# A nanobody against a Paenibacillus VOC family protein

The starting design is a 123-residue nanobody (VHH) that rests against two helical stretches of its target, a VOC family protein from Paenibacillus. All structures and effects on binding here come from prediction, not measurement.

Target: MLVKGFNHLTINVKNLDKSLDFYTQILGLMIRHKGNKDPYLEWGTAWICLVEQENYSENIERKLGFDHIAFYIEEEYFMDAVKVLQENEVHIVRGPIQRGLGWTINFLDPDGIQLELHTSNLEERMKIWK

Starting design: QVQLQESGGGLVQAGGSLRLSCAASGQTYIINSMGWFRQAPGKEREFVALIMLRRGNTYYADSVQGRFTISRDNAETTVYLQMNSLKPEDTAVYYCAAGGGIMFRNPRAYDYWGQGTQVTVSS

Here is the predicted structure of the unmutated complex.
Amino acid sequence: MLVKGFNHLTINVKNLDKSLDFYTQILGLMIRHKGNKDPYLEWGTAWICLVEQENYSENIERKLGFDHIAFYIEEEYFMDAVKVLQENEVHIVRGPIQRGLGWTINFLDPDGIQLELHTSNLEERMKIWK
Amino acid sequence: QVQLQESGGGLVQAGGSLRLSCAASGQTYIINSMGWFRQAPGKEREFVALIMLRRGNTYYADSVQGRFTISRDNAETTVYLQMNSLKPEDTAVYYCAAGGGIMFRNPRAYDYWGQGTQVTVSS
């Protein structure tokens, strides 16, 4: 009856091999199902689907809609993550930067989808946000 | 599904060297990186080293930096840990693991594990 939370994210990607390299080799997601055009990936408790759409147009203009998605990472591993992103020349949008009691870093996947790693949660944010 | 098999453990005197091997089999295309953890009696399993299988980047625990080298063969099916200048505190069961990525120090980020191989460094 009650909604139990986020279930999964589906991302359209232009080149599946390039995206699989990014998500599995750099970020460390595990392949749970390898389809021809639609693999299922797992990152902690998150389920992420990639769907190859060779003919979709890239959108470099700002539009109303989806901006980014953030994932939780424990603070003790945050700087390791930053190091990996930097050493693999991932496009960093902003960060590492402290936001309240937490740290964040925002970066792009190969198709310009913005991802964020965040060490804090809403409860902690609300304690200091005025 | 992936299986990992370690080999190369043993007894060595302080200052000596040892090379561990980890062979992966099964659906090896699903693993992104391979690495090593170790566990001494009464302690938690700790990160030692990781290599990204396609990109070749390597990461080391501070305690082994400059003494240990992780590498892989050209077929990407076997990963090695060359351990030089061994110290008694390197004594542990060494485990091969697959996974990690940006969470490379966290054992819970690894989905596949070997059985472990004992390394004992005598003074």

Numbering runs sequentially along each chain, not by an antibody scheme. In CDR3, I102 sits among target L27, W43, A81, V84 and L117, while M103 through N106 lie along the target surface formed by I73, Y77, D80 and V84. CDR1 and CDR2 converge on target Q25, and binder R55 forms a salt bridge with target D21. Each step mutates the parent sequence, the best design up to that point.

## The CDR3 tip and the CDR2 edge

Step 1 is M103N, replacing a CDR3 methionine that lies against target I73 and Y77. After this mutation, the binder is predicted to gain affinity over the starting design, and the variant becomes the parent sequence. The asparagine only grazes those two residues. In CDR2, M52 and the L53 backbone pick up contacts with target Q25, while R54 stops packing against it. A smaller residue at 103 may let the loops settle better.

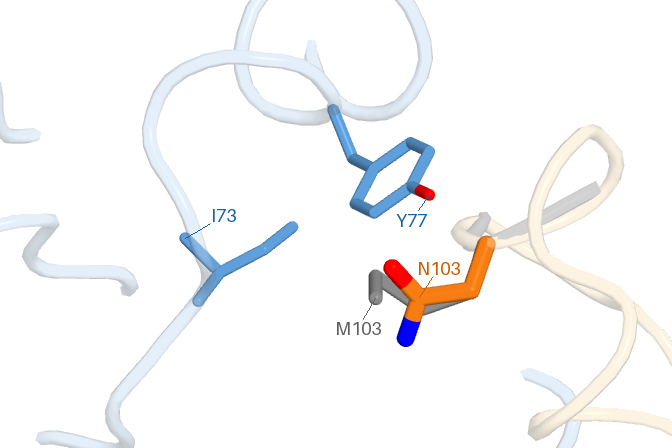
M103N beside target I73 and Y77, with the old side chain in gray, the new one in orange and target residues in blue. Here and below, any dashes link polar atoms that lie close in one sampled model; the text counts only contacts that most of the models share.

Step 2, M52N, changes the CDR2 methionine now resting on target Q25. The modeled complex suggests that this loosens binding. The asparagine hydrogen bonds to the Q25 backbone, but binder I30 loses touch with target I31. One polar bond seems a poor trade for nonpolar packing here.

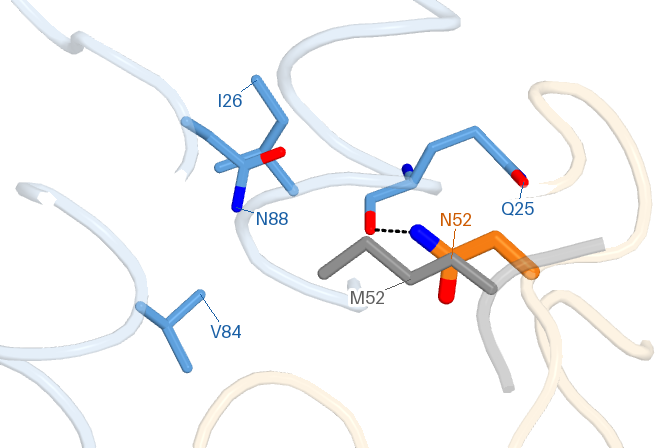
M52N with target Q25, I26, V84 and N88.

Step 3 is R54H. This CDR2 arginine hydrogen bonds to target T24 and, through its backbone, to Q25. Introducing histidine leaves predicted affinity about unchanged, so the parent keeps R54. The T24 bond goes, but histidine retains the backbone bond and packs against Q25, suggesting that the main chain matters more than the charge.

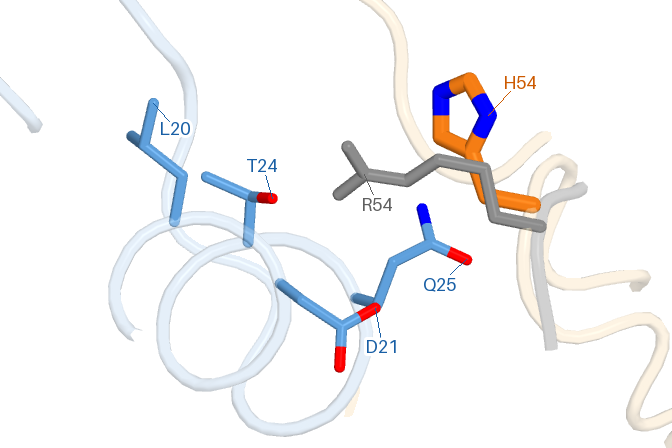
R54H with target L20, D21, T24 and Q25.

Step 4, N57F, alters a CDR2 residue that just brushes target E87 and N88. The predicted interaction suffers. The ring lies against N88 and binder R54 regains its packing on target Q25, but binder N32 and L53 lose backbone hydrogen bonds to Q25. Fitting a ring at this polar edge may pull the loops out of position.

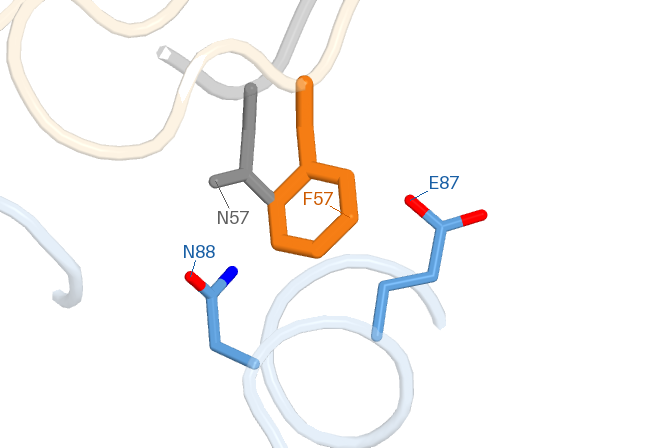
N57F with target E87 and N88.

## The Y77–V84 helix face and the Q25 contact

Step 5 is F104M, at the CDR3 phenylalanine covering target D80 and V84. Checked in silico, it looks like a major downgrade. No reliable pose emerges, so there are no new contacts to read. A flexible methionine probably cannot replace the broad, rigid ring.

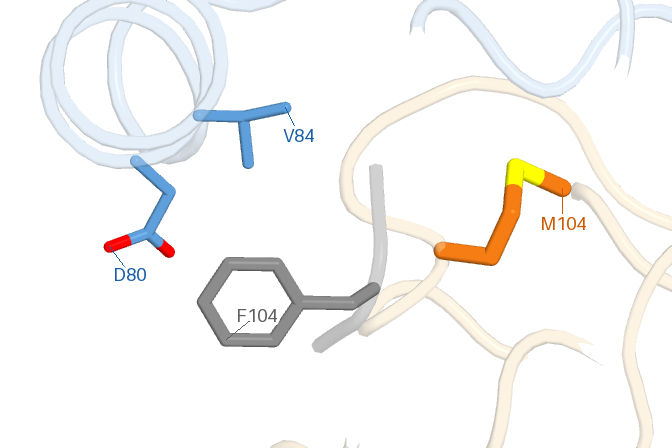
F104M with target D80 and V84.

Step 6, N103W, returns to the asparagine that grazes target I73 and Y77. Against the parent sequence, predicted binding is far weaker. The variant cannot be placed with confidence. Asparagine outperforms both methionine and tryptophan here, which suggests that bulk is unwelcome.

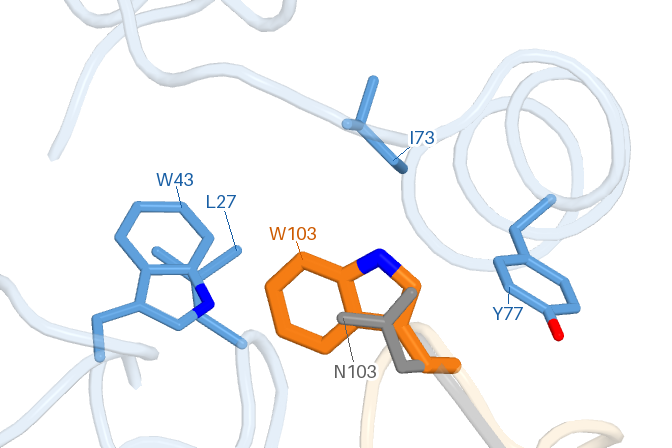
N103W with target L27, W43, I73 and Y77.

Step 7 is N106G, removing a CDR3 side chain that leans on target Y77. After this mutation, the binder is expected to lose much of its affinity. Glycine hardly reaches Y77, and binder Y59 loses its contacts with target K83 and E87, although binder N32 gains contacts with target G28, and R54 with Q25. Lost packing and a more flexible loop may together let the binder shift.

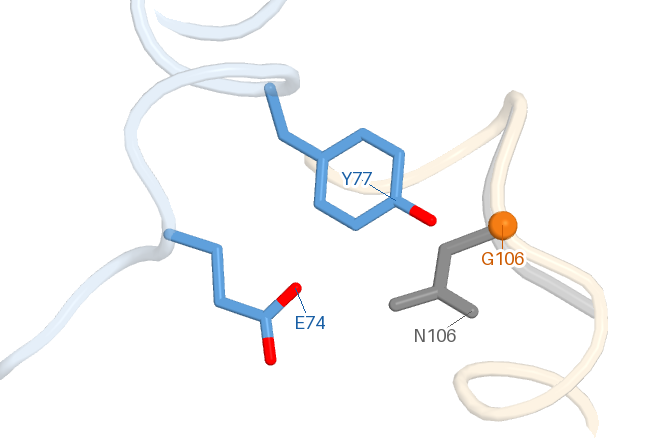
N106G with target E74 and Y77.

Step 8, M52L, again changes the methionine on target Q25. The modeled complex suggests essentially no change in binding, and M52 stays. Leucine rests on Q25 too, as might be expected of a nonpolar side chain of similar size.

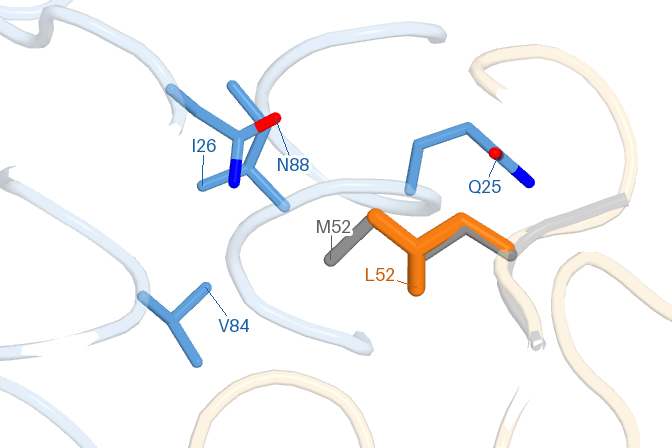
M52L with target Q25, I26, V84 and N88.

Step 9 is F104D, at the ring over target D80 and V84. Introducing aspartate sharply lowers predicted affinity. There is no trustworthy pose, but the mutation would strip cover from V84 and put a negative charge near D80. Since methionine also fares badly, losing the ring may be explanation enough.

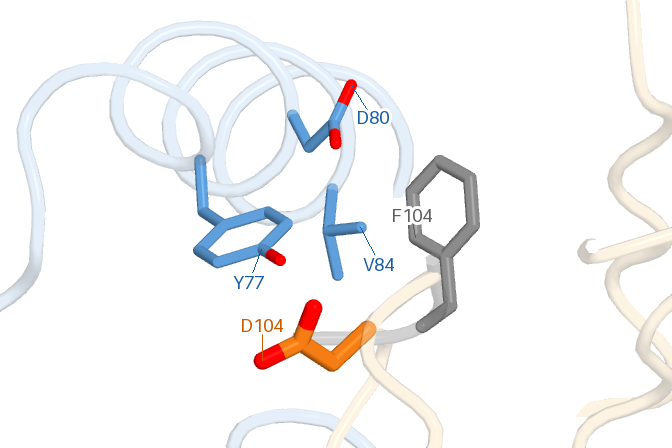
F104D laid onto the parent's pose, with target Y77, D80 and V84.

Step 10, R105N, replaces the CDR3 arginine that lies along target Y77 and D80 and forms a salt bridge with D80. The predicted interaction suffers heavily. The model finds no convincing pose. Asparagine is both short and neutral, so it likely gives up the packing and the charge pair together.

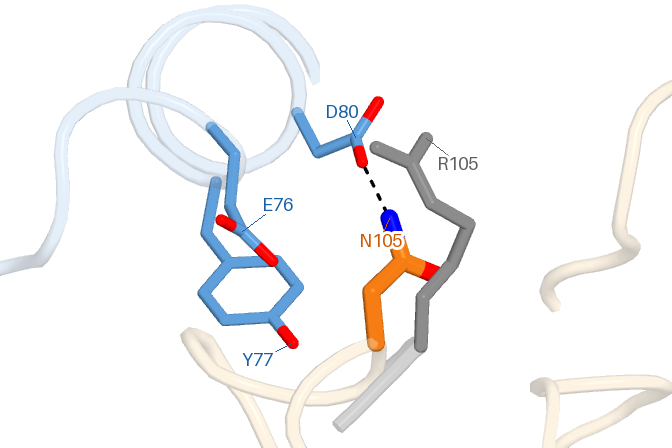
R105N with target E76, Y77 and D80.

## CDR1 and the base of CDR3

Step 11 is S33D, at a CDR1 serine in faint contact with target Q25. In silico, it looks like a severe downgrade. The aspartate makes no lasting target contact. Binder Y29 and I30 come away from target K34 and I31, and binder N32 loses its backbone bond to Q25. Binder R54 and R55 gain contacts, including a salt bridge from R54 to target D17, yet these do not compensate. The added charge or size seems to dislodge CDR1.

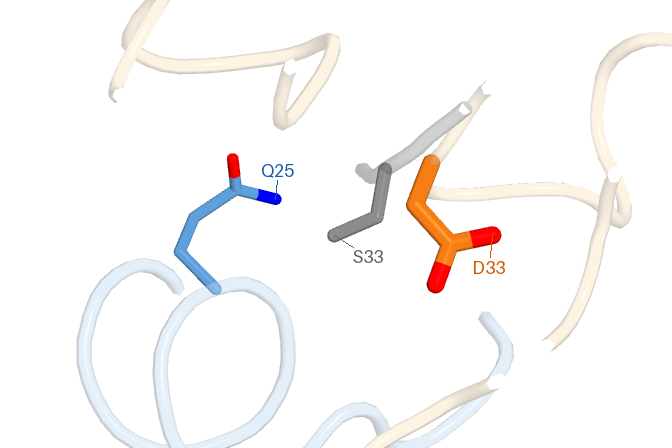
S33D with target Q25.

Step 12, D111Y, changes a CDR3 aspartate resting on target M30. Compared with the parent sequence, predicted binding is stronger, and this variant becomes the new parent. Tyrosine also rests on M30, and an aromatic ring plausibly suits methionine better than a carboxylate does. Binder I102 adds a backbone-to-backbone hydrogen bond with target I26 and reaches target L85, which suggests better seating of CDR3, although binder N32 loses its backbone bond to target Q25.

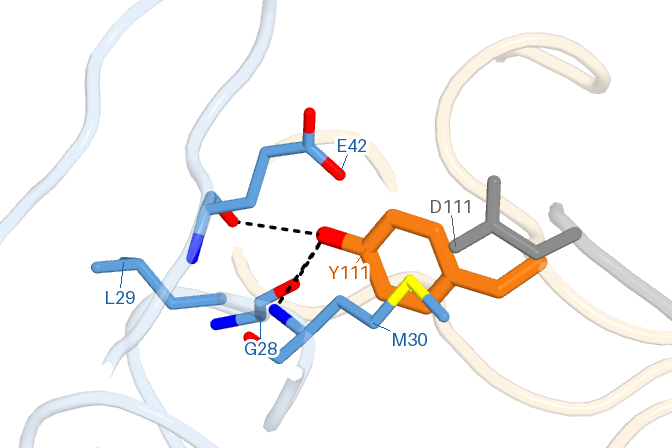
D111Y with target G28, L29, M30 and E42.

Step 13 is Y112S, at the neighboring tyrosine, which only skims target M30. After this mutation, the binder is predicted to stay level with the parent, which keeps Y112. Serine has no consistent target contact, and binder I102 no longer packs against target L85. Position 112 appears peripheral.

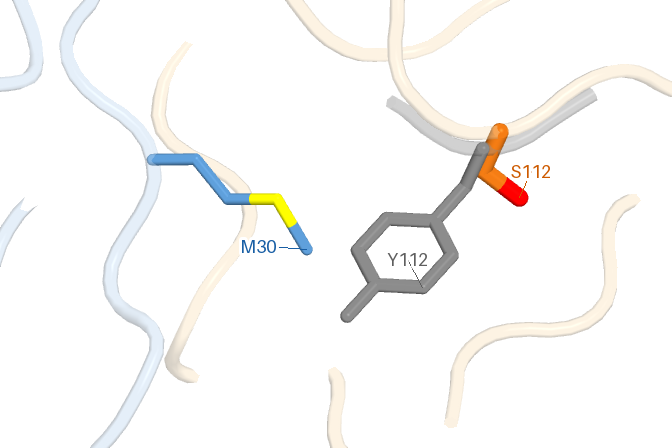
Y112S with target M30.

## The two helices and the pocket between them

Step 14, R105K, revisits the arginine that lies along target Y77 and pairs with D80. The modeled complex suggests that binding holds about steady, and the arginine stays. Lysine preserves the packing and the salt bridge, though binder Y59 loses contact with target K83. Either long, positive side chain seems to serve.

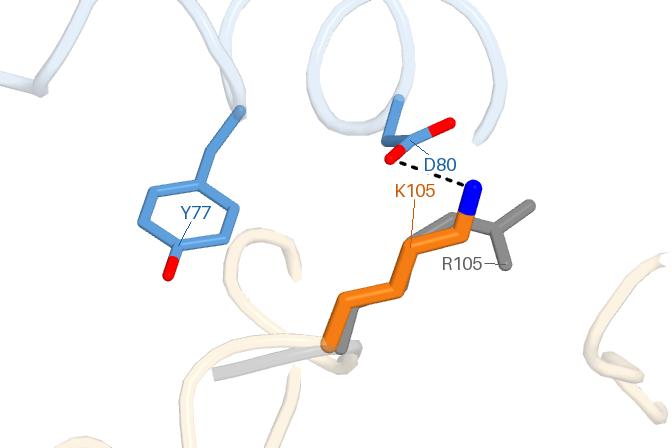
R105K with target Y77 and D80.

Step 15 tries M52L in the current parent, where the methionine touches target N88 as well as Q25. Introducing leucine leaves predicted affinity about the same, and it is not carried forward. Leucine contacts only Q25, so the N88 contact probably adds little.

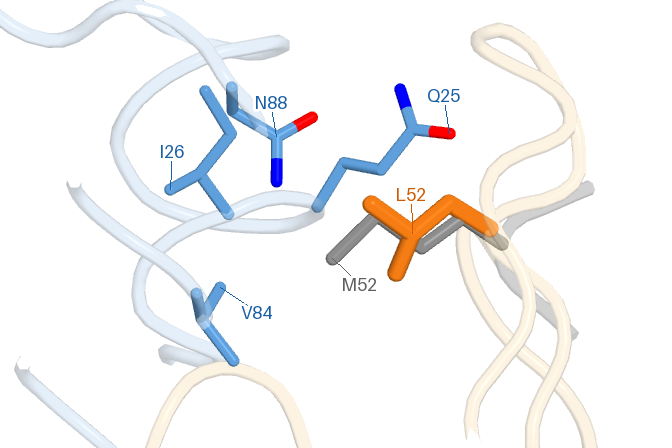
M52L in the parent carrying Y111, with target Q25, I26, V84 and N88.

Step 16 is M52Y, at that same methionine between target Q25 and N88. The predicted interaction suffers greatly. Tyrosine packs against target Q25 and I26 and hydrogen bonds to the I26 backbone. However, binder L53 and R54 both lose their backbone bonds to Q25, with R54 forming a salt bridge to target D21 instead. The ring is probably too large for CDR2 to stay in register.

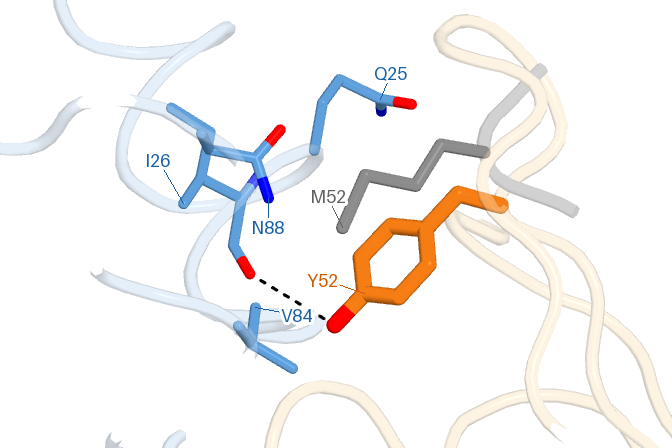
M52Y with target Q25, I26, V84 and N88.

Step 17, I102F, changes the isoleucine nestled among target L27, W43, A81, V84, L85 and L117, whose backbone bonds to target I26. Checked in silico, it looks like a large downgrade. Phenylalanine touches the same pocket residues but loses the backbone bond. Binder N32 moves from target Q25 toward G28, and binder Y59 leaves target K83. The bigger side chain likely keeps the loop from seating fully.

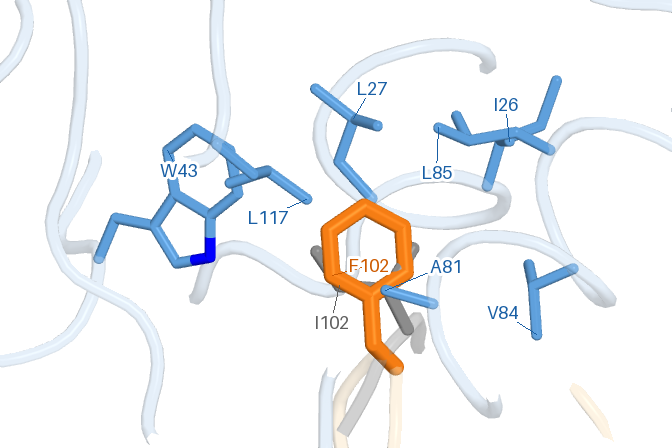
I102F with target I26, L27, W43, A81, V84, L85 and L117.

Step 18 is R105Q, again at the arginine on target Y77 and D80. Relative to the parent sequence, predicted binding is weaker. Glutamine keeps the packing but offers D80 a hydrogen bond in place of a salt bridge. With lysine tolerated and asparagine far worse, both charge and reach appear to count.

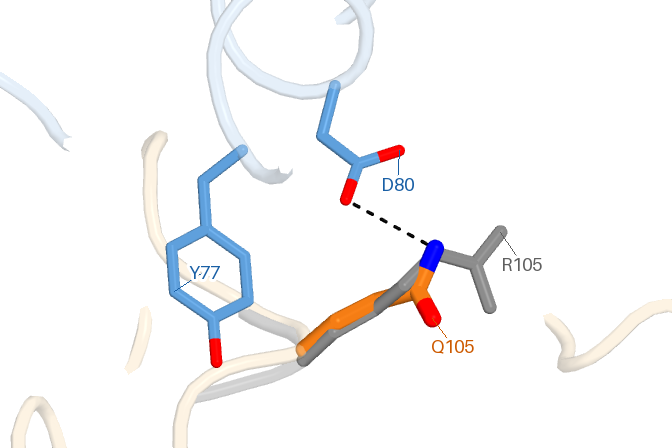
R105Q with target Y77 and D80.

## What the target wants from a binder

The best design is the step 12 variant, carrying M103N and D111Y. It is predicted to bind far better than the starting design, with moderate confidence in the modeled interface.

Final design: QVQLQESGGGLVQAGGSLRLSCAASGQTYIINSMGWFRQAPGKEREFVALIMLRRGNTYYADSVQGRFTISRDNAETTVYLQMNSLKPEDTAVYYCAAGGGINFRNPRAYYYWGQGTQVTVSS

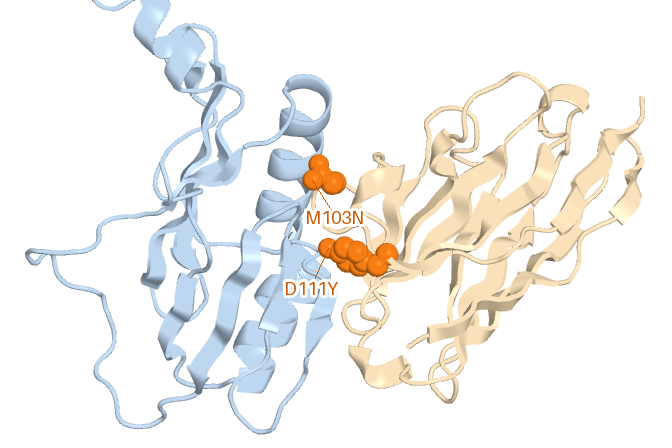
The final complex, with the target in pale blue, the binder in pale orange and the side chains at 103 and 111 as orange spheres.

The predictions favor an interface built on CDR3. Binder position 102 suits isoleucine, which fits the hydrophobic pocket while allowing a backbone bond to target I26. Position 104 wants its phenylalanine over target V84, and 105 wants arginine or lysine to pair with target D80. Asparagine is favored both at 103, where larger residues do worse, and at 106, against target Y77. At 111, tyrosine is preferred to aspartate beside target M30.

Around target Q25, the predictions favor a medium-sized nonpolar residue at binder position 52, either methionine or leucine, with the CDR2 backbone hydrogen bonds intact. Histidine at 54 and serine at 112 are tolerated. The changes to avoid are aromatic bulk at 52, 57, 102 or 103, aspartate at 33 or 104, methionine at 104, neutral amides at 52 or 105, and glycine at 106. A new local contact is not enough when it appears to displace the neighboring loops.